# Minibinder recognition of a Phytohabitans anti-sigma factor antagonist

The target is an anti-sigma factor antagonist from Phytohabitans.

Target sequence: MTRLTTTVRIGQRYVRLSLAGEIDLSSVDVLLRGQGEALAGAATRRLHGVVVDLDRVTFLDSTGIGVLVGGFREASAAGLTYRLENPHGAVARVLDVSGVLPTLAPPRRAA

Starting binder sequence: SVEELEAKIMQEVLKFSDFVVKEGRKVLDYADRIAELENSGSNDKELIKKHEKIIGSILEPIRKEAKKFVAKIMELGRQIEELLN

Folding the sequences together gives this model.
């Protein structure tokens, strides 16, 4: 049984991949499947890209970061944007310490 | 410099990401096979257990590399903090 649920929703400009639960080694296959579906959905519909919504994610470790970075790279190779939204609490701190936030969740306003 | 250390962090992240994605896709393939076996009428519990054991053998190296990765990132982060103080 996986402790991670993925939901893909097609928006106007983006596919939204909503994640709920824990992202760790035990859910790597679930995340890879959901991420692949979101990226393929965006590509086939010629949308701008994928938004990964972390609002309901309660745990994220380094293996999860590895998969998310992989999604970013796959999106970039396909000419799609890839952006994380709504990290909070410990999840936001893990992303911050890893140094990936400027790439995966860039500031919305340019300085 | 901070910029050089930040670049090293990104290099380690990309390298670790490539490894995790490659090995994670193998896990996904075996998980798909288990789902097929569970949905079949054969009830092949021995083959399902074999696949679960293979998944475990893939996950163990990932866990080990994740620990090494975290240690590298934490040390590089510490060096950046030293330069900013």
């Amino acid at each position: 049984m996986t402790r991670l649920t993925t939901t893909v929703r097609i928006g106007q400009r983006y596919v939204r991949l909503s994640l709920a639960g824990e992202i760790d080694l035990s859910s790597v296959d679930v995340l890879l499947r959901g991420q692949g579906e979101a990226l393929a959905g965006a590509a086939t519909r010629r949308l701008h890209g994928v938004v990964v919504d972390l609002d309901r994610v309660t745990f994220l470790d380094s293996t999860g970061i590895g998969v998310l970075v992989g999604g970013f790279r796959e999106a970039s190779a396909a000419g799609l944007t890839y952006r994380l939204e709504n990290p909070h609490g410990a999840v936001a701190r893990v992303l911050d310490v890893s140094g990936v936030l400027p790439t995966l969740a860039p500031p919305r306003r340019a300085a | 410099s901070v910029e050089e250390l930040e670049a090293k962090i990104m290099q380690e992240v990309l390298k670790f990401s490539d490894f995790v994605v490659k090995e994670g896709r193998k896990v996904l393939d075996y998980a798909d096979r288990i789902a097929e076996l569970e949905n079949s009428g054969s009830n092949d519990k021995e083959l399902i257990k074999k696949h679960e054991k293979i998944i475990g053998s893939i996950l163990e190296p990932i866990r080990k590399e994740a620990k090494k990765f975290v240690a590298k990132i934490m040390e590089l982060g510490r060096q950046i903090e030293e330069l900013l103080n």

All structures and binding effects described here are computed predictions, and none has been measured.

## The aromatic contact at target Ser62 and Thr63

The first mutation, F16Y, is predicted to make the binder bind worse than the reference, meaning the best design so far, which here is the starting sequence. Phe16, in the binder's first helix, rests against target Ser62 and Thr63. Tyrosine hydrogen-bonds to their backbone and to the Ser62 side chain, and also touches target Gly66. A hydroxyl must shed water to enter an interface, and the new bonds may not repay that cost. Phe16 stays.

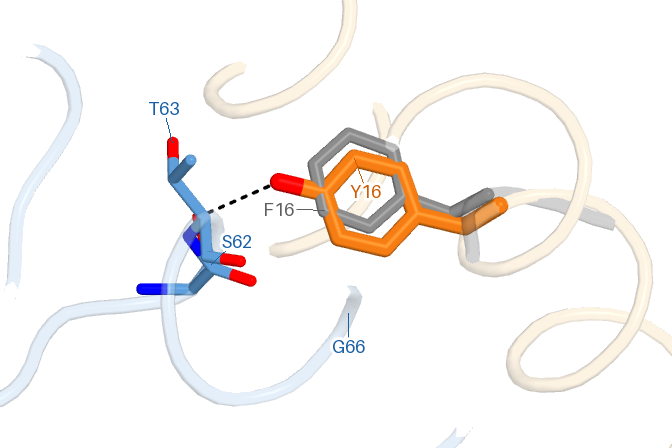
F16Y beside target Ser62, Thr63 and Gly66, with the old side chain in gray, the new one in orange and target residues in blue. These views use one predicted model apiece and draw its polar contacts as dashes; the discussion ignores those that don't recur across predictions.

## The charged periphery

With E38K, the modelled complex seems more tightly bound. Neither glutamate nor lysine at this position in the binder's first helix holds a steady contact with the target, so the contacts do not explain the gain. Reversing the charge could act through longer-range electrostatics or through the binder's own fold. This mutant becomes the reference.

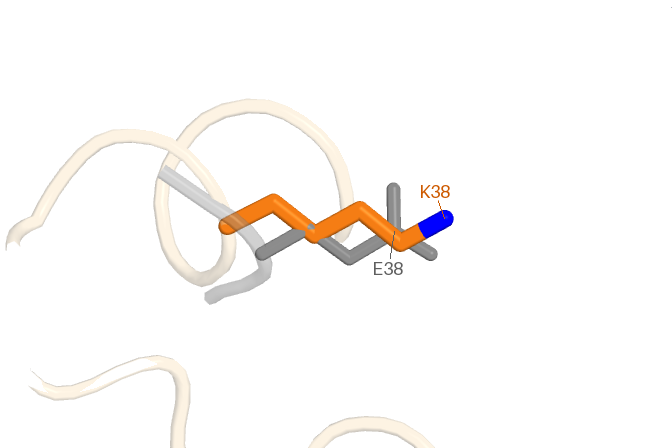
E38K, with no target residue near enough to be drawn.

The D32N mutant is expected to bind the target about as well as the reference. Asp32, in the binder's first helix, forms a salt bridge with target Arg33, whereas the similarly sized but neutral asparagine finds no lasting partner. The bridge apparently contributes little, as is common for ion pairs that compete with water. Asp32 is retained.

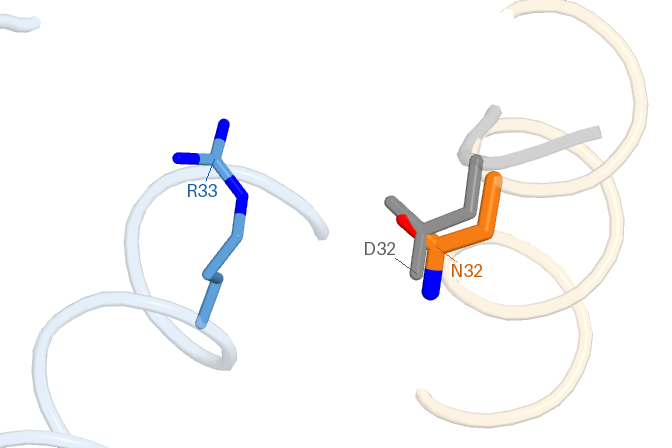
D32N and target Arg33.

If R25K is made, the reference is merely matched in predicted binding. Arg25 of the binder's first helix pairs with target Glu74. Lysine keeps the positive charge but loses the salt bridge, and only grazes target Leu32. This ion pair also looks dispensable, though the mutation offers no advantage and is not carried forward.

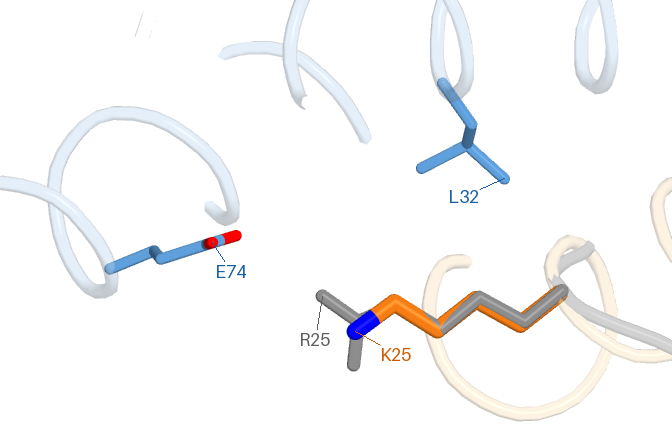
R25K with target Leu32 and Glu74.

## The surface from target Ser62 to Gly70

According to the prediction, V20F makes the binder far worse at holding the target. Val20, in the binder's first helix, makes light contact with target Val28, Thr63 and Val67. With phenylalanine there, the binder cannot be placed reliably on the target, so its new contacts are unknown. A plausible reading is that valine occupies a space too small for an aromatic ring. The reference is unchanged.

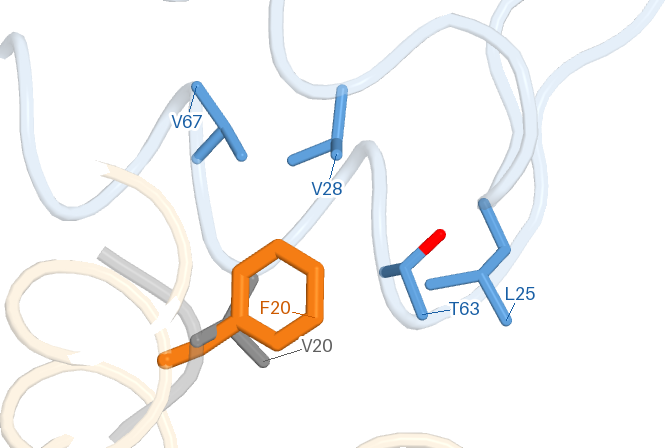
V20F laid onto the earlier design's pose, with target Leu25, Val28, Thr63 and Val67.

At the next binder position, V21F makes computed binding much weaker. Valine brushes target Leu32, Gly66, Val67 and Gly70, while phenylalanine presses against Leu32, Gly70 and Glu74. Elsewhere, binder Leu14 gains a backbone hydrogen bond to target Arg73, and binder Arg25 loses its bridge to Glu74. Since R25K gives up that bridge without penalty, crowding by the ring is the likelier cause. Val21 stays.

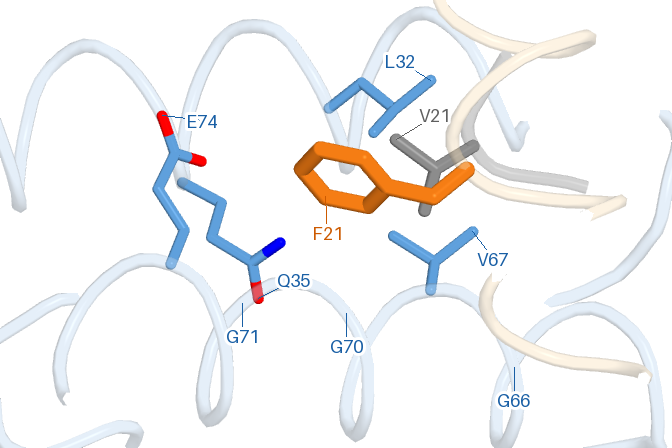
V21F among target Leu32, Gln35, Gly66, Val67, Gly70, Gly71 and Glu74.

With F16M, the predicted complex seems more loosely bound. Methionine preserves the binder's contact with target Thr63 but lets go of Ser62. It is hydrophobic, yet its narrow, flexible chain probably covers this surface less well than a flat ring. Together with F16Y, this suggests a preference for an aromatic side chain without a polar tip, and the binder keeps Phe16.

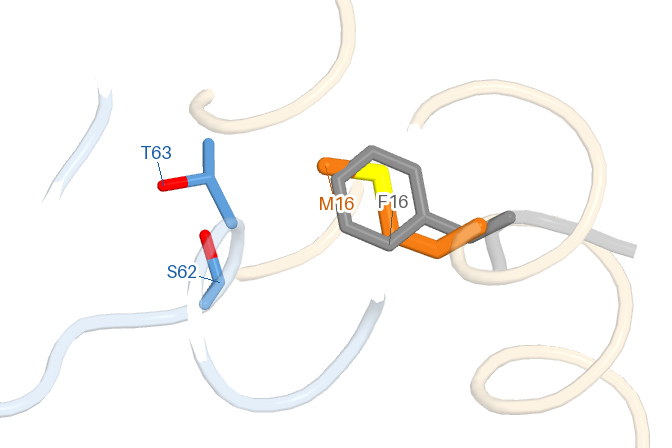
F16M with target Ser62 and Thr63.

The S17H mutant is predicted to bind the target far worse. Ser17, in the binder's first helix, hydrogen-bonds to the backbone of target Gly66 and Gly70 and lies against Gly66 and Val69. Glycines leave a helix backbone accessible to a short polar side chain. Histidine yields no dependable bound arrangement, presumably because its ring cannot reproduce so close an approach. The mutation is set aside.

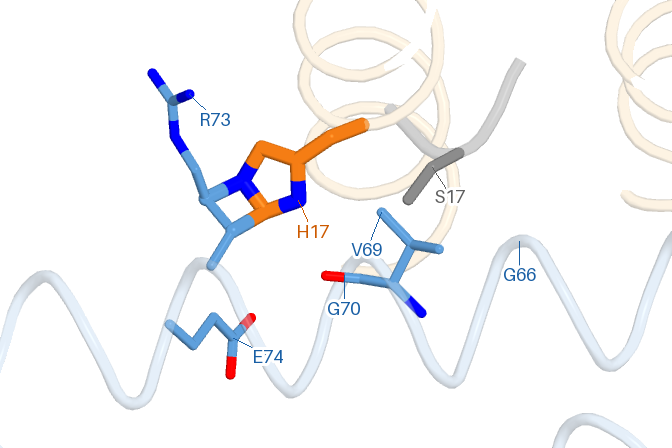
S17H with target Gly66, Val69, Gly70, Arg73 and Glu74.

## The edge along target Val28 to Arg33

Introducing V27F gives a mutant that roughly equals the reference in modelled binding. Val27 of the binder's first helix touches target Asp29, and phenylalanine extends that contact to Val28. There seems to be room for a ring here, unlike at binder positions 20 and 21, but the added surface brings no evident benefit. Val27 remains.

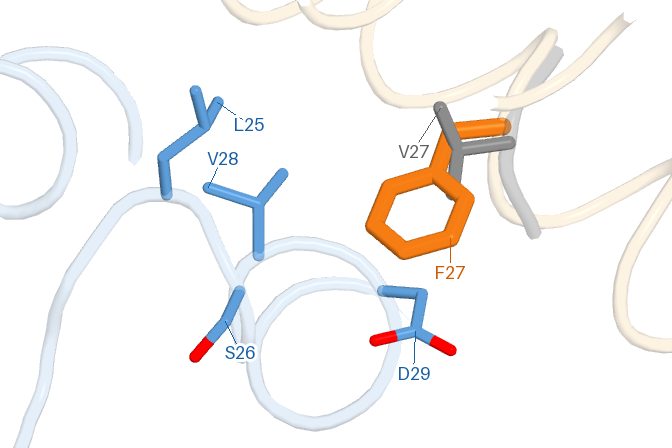
V27F with target Leu25, Ser26, Val28 and Asp29.

According to the prediction, D32E leaves the binder no better or worse at holding the target. Glutamate carries the same charge on a longer side chain, and the salt bridge to target Arg33 dwindles to a glancing contact. The result agrees with D32N in suggesting that little depends on this pair. The reference keeps Asp32.

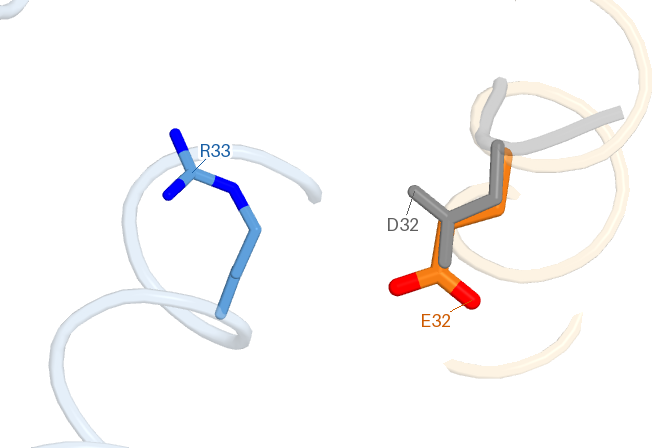
D32E and target Arg33.

## The central face and the flank at target Ser98

V20D makes the binder's predicted hold on the target much weaker. In place of valine's light contacts with target Val28, Thr63 and Val67, there is no trustworthy model of the complex. Aspartate is close to valine in size, so bulk is an unlikely explanation. Burying a carboxylate among largely nonpolar neighbours is probably too costly, and the binder retains Val20.

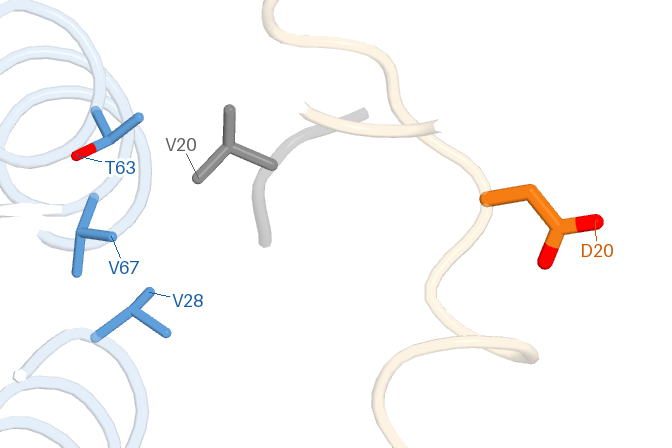
V20D superimposed on the earlier design's pose, with target Val28, Thr63 and Val67.

With I9E, the computed complex seems far more loosely bound. Ile9, early in the binder's first helix, only skims target Ser98, and glutamate does the same. Binder Val13 gains contact with target Val100, while binder Val27 loses contact with target Asp29. These small shifts do not readily explain so large a loss, although a negative charge may be unwelcome near this part of the target. The mutation is dropped.

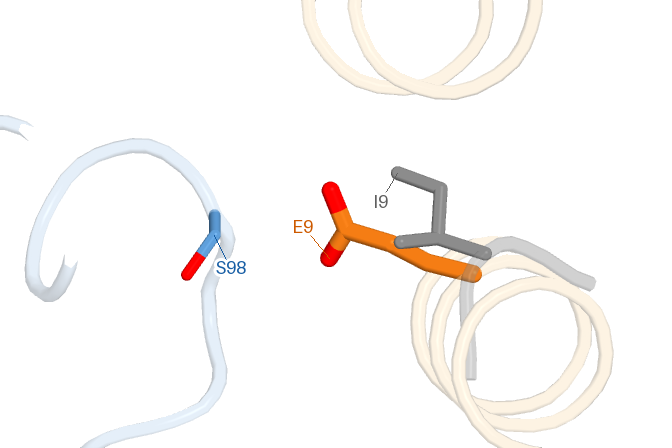
I9E and target Ser98.

The V20P mutant is expected to bind the target far worse. Once again, replacing the valine that faces target Val28, Thr63 and Val67 leaves no reliable binding geometry. Proline lacks a backbone amide hydrogen and may distort the binder's first helix. Taken together, the mutants at this position suggest a need for a compact, nonpolar residue that keeps the helix intact, and Val20 stays.

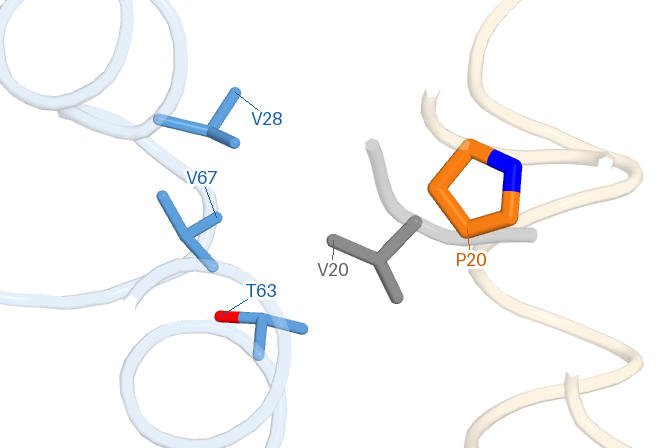
V20P laid onto the earlier design's pose, with target Val28, Thr63 and Val67.

If S17Y is made, the reference remains by far the better predicted binder. Serine's hydrogen bonds to the backbone of target Gly66 and Gly70 disappear, and the binder shifts. Tyrosine meets target Leu32, Val67 and Gly70, and hydrogen-bonds to Gln35 and the backbone of Val67 and Gly71. Binder Ala66 now reaches target Ser62, but binder Phe16, Arg25 and Val27 part from target Thr63, Glu74 and Asp29, respectively. As with histidine, the ring appears too large for the original fit, and its new bonds do not seem to compensate.

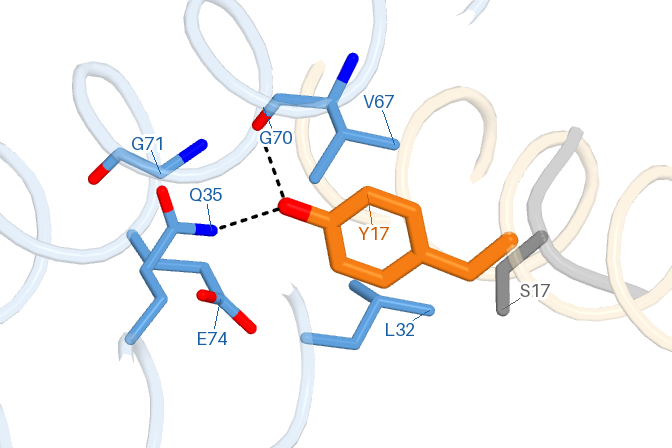
S17Y with the old binder laid onto the new pose, showing target Leu32, Gln35, Val67, Gly70, Gly71 and Glu74.

According to the prediction, I9K makes the binder better at holding the target. Where isoleucine hardly reaches target Ser98, lysine donates a hydrogen bond to the backbone of target Val97. Binder Val13 also gains contact with target Val100, but it does so in I9E too, so that change cannot distinguish them. Val97 lies near the end of a target helix, where exposed carbonyl oxygens could welcome a positive group and repel a negative one. That would fit both mutants. E38K+I9K becomes the reference.

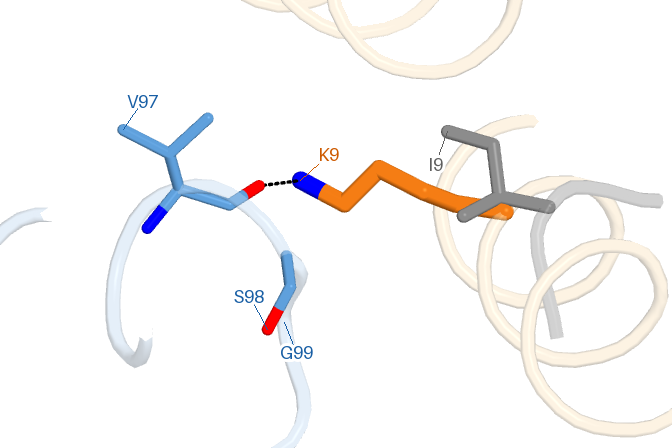
I9K with target Val97, Ser98 and Gly99.

## The loop at target Leu25

L59K improves the binder's predicted grip on the target. Position 59 lies in the binder's second helix, and both leucine and lysine lean against target Leu25. The hydrocarbon stem of lysine can supply such a contact while its charged end stays in water. No new interaction accounts for the gain, though E38K and I9K also make the binder more positive, which hints at an electrostatic contribution. The reference is now E38K+I9K+L59K.

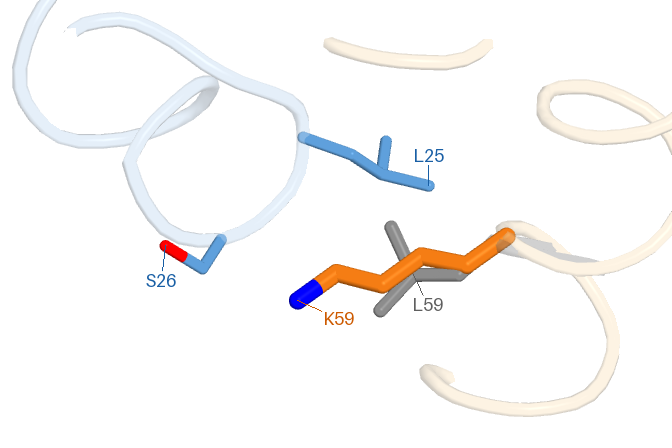
L59K with target Leu25 and Ser26.

## Flanking contacts along the binder's first helix

With M10H, the modelled complex seems less tightly bound. Binder Met10 lightly touches target Gly99, Val100 and Thr103, whereas histidine has no persistent contact. The bridge from binder Arg25 to target Glu74 is also lost, though R25K argues against that being decisive. Flexible, nonpolar methionine may simply suit this patch better than a polar ring does. Met10 is kept.

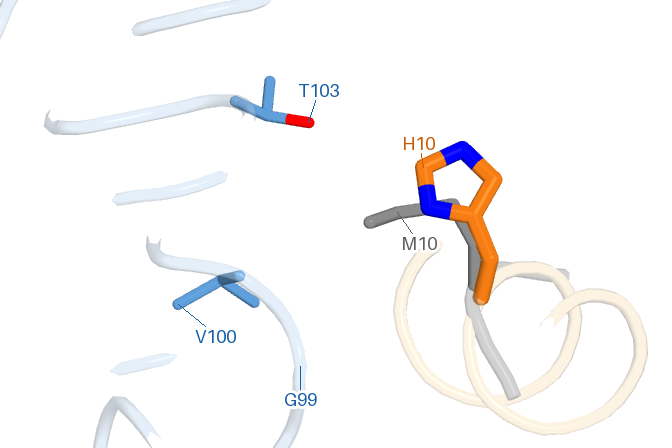
M10H with target Gly99, Val100 and Thr103.

The D18E mutant and the reference are predicted to bind about equally. Binder Asp18 forms a salt bridge with target Arg73, which the longer glutamate only brushes. As at binder positions 25 and 32, an ion pair visible in the model appears to add little by itself. Asp18 is left in place.

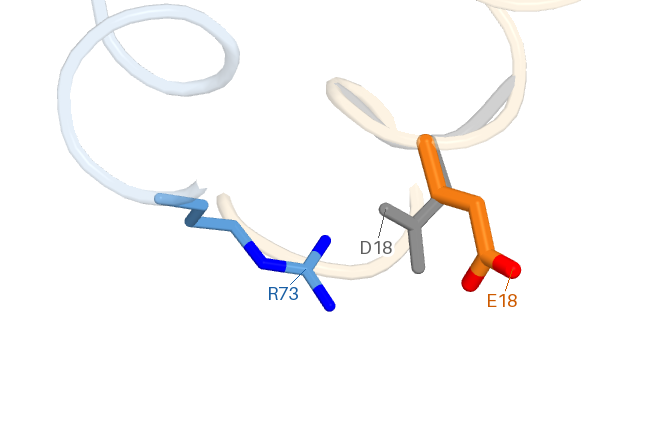
D18E and target Arg73.

If L28F is introduced, the reference is still expected to be the better binder. Both Leu28 of the binder and its replacement lie against target Asp29 and Arg33, so the contact partners do not explain the loss. Branched leucine may fit between these side chains more comfortably than a rigid ring. The mutation is not adopted.

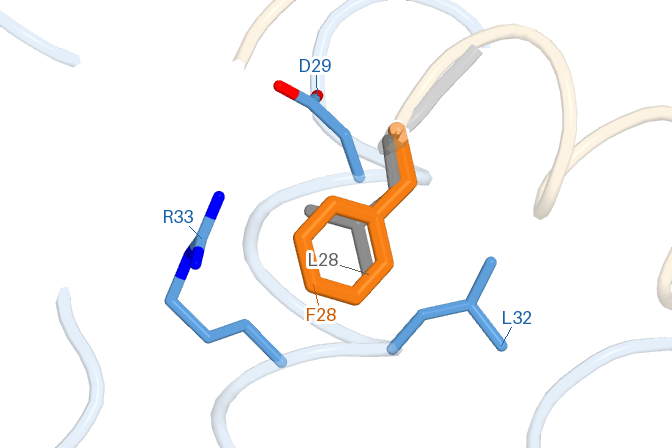
L28F with target Asp29, Leu32 and Arg33.

## The interface as a whole

The best design overall carries I9K+E38K+L59K. It is predicted to bind far better than the starting design, and its interface is modelled with confidence.

Final binder sequence: SVEELEAKKMQEVLKFSDFVVKEGRKVLDYADRIAELKNSGSNDKELIKKHEKIIGSIKEPIRKEAKKFVAKIMELGRQIEELLN

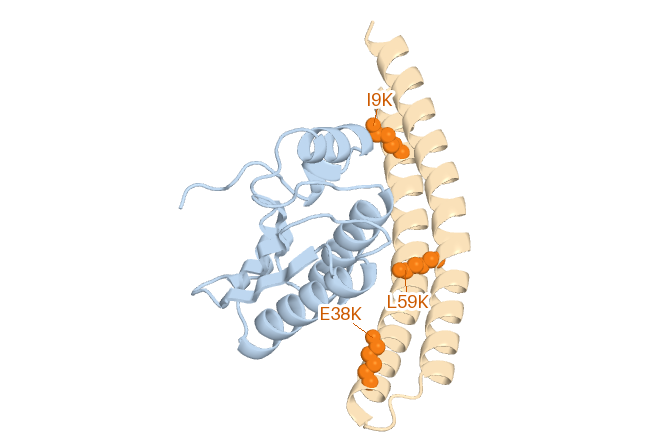
The final complex, with the target in pale blue, the binder in pale orange and the side chains changed by I9K+E38K+L59K as orange spheres.

The predictions favor a close fit between the binder's first helix and the target surface around Gly66 and Gly70. On the binder, this calls for a small hydrogen-bonding serine at position 17, compact nonpolar valines at 20 and 21, and phenylalanine at 16. Met10 and Leu28 also fare better than the alternatives tried. Light contact does not mean that a position is free to vary, as binder positions 9, 10, 20 and 21 show. Binder Val13, Leu14, Ile62, Arg63, Phe69 and Ile73 provide further packing, but their preferences are untested.

Around this centre, the predictions favor lysine at binder position 9, where it reaches the backbone of target Val97, at 59 beside target Leu25, and at 38 without direct contact. The salt bridges of binder Asp18, Arg25 and Asp32 each appear dispensable when disturbed singly, and position 27 accepts a ring without benefit. The changes to avoid in the binder are rings at 17, 20, 21 and 28, negative charge at 9 or 20, proline at 20, histidine at 10, and tyrosine or methionine at 16, even where the replacement makes new contacts.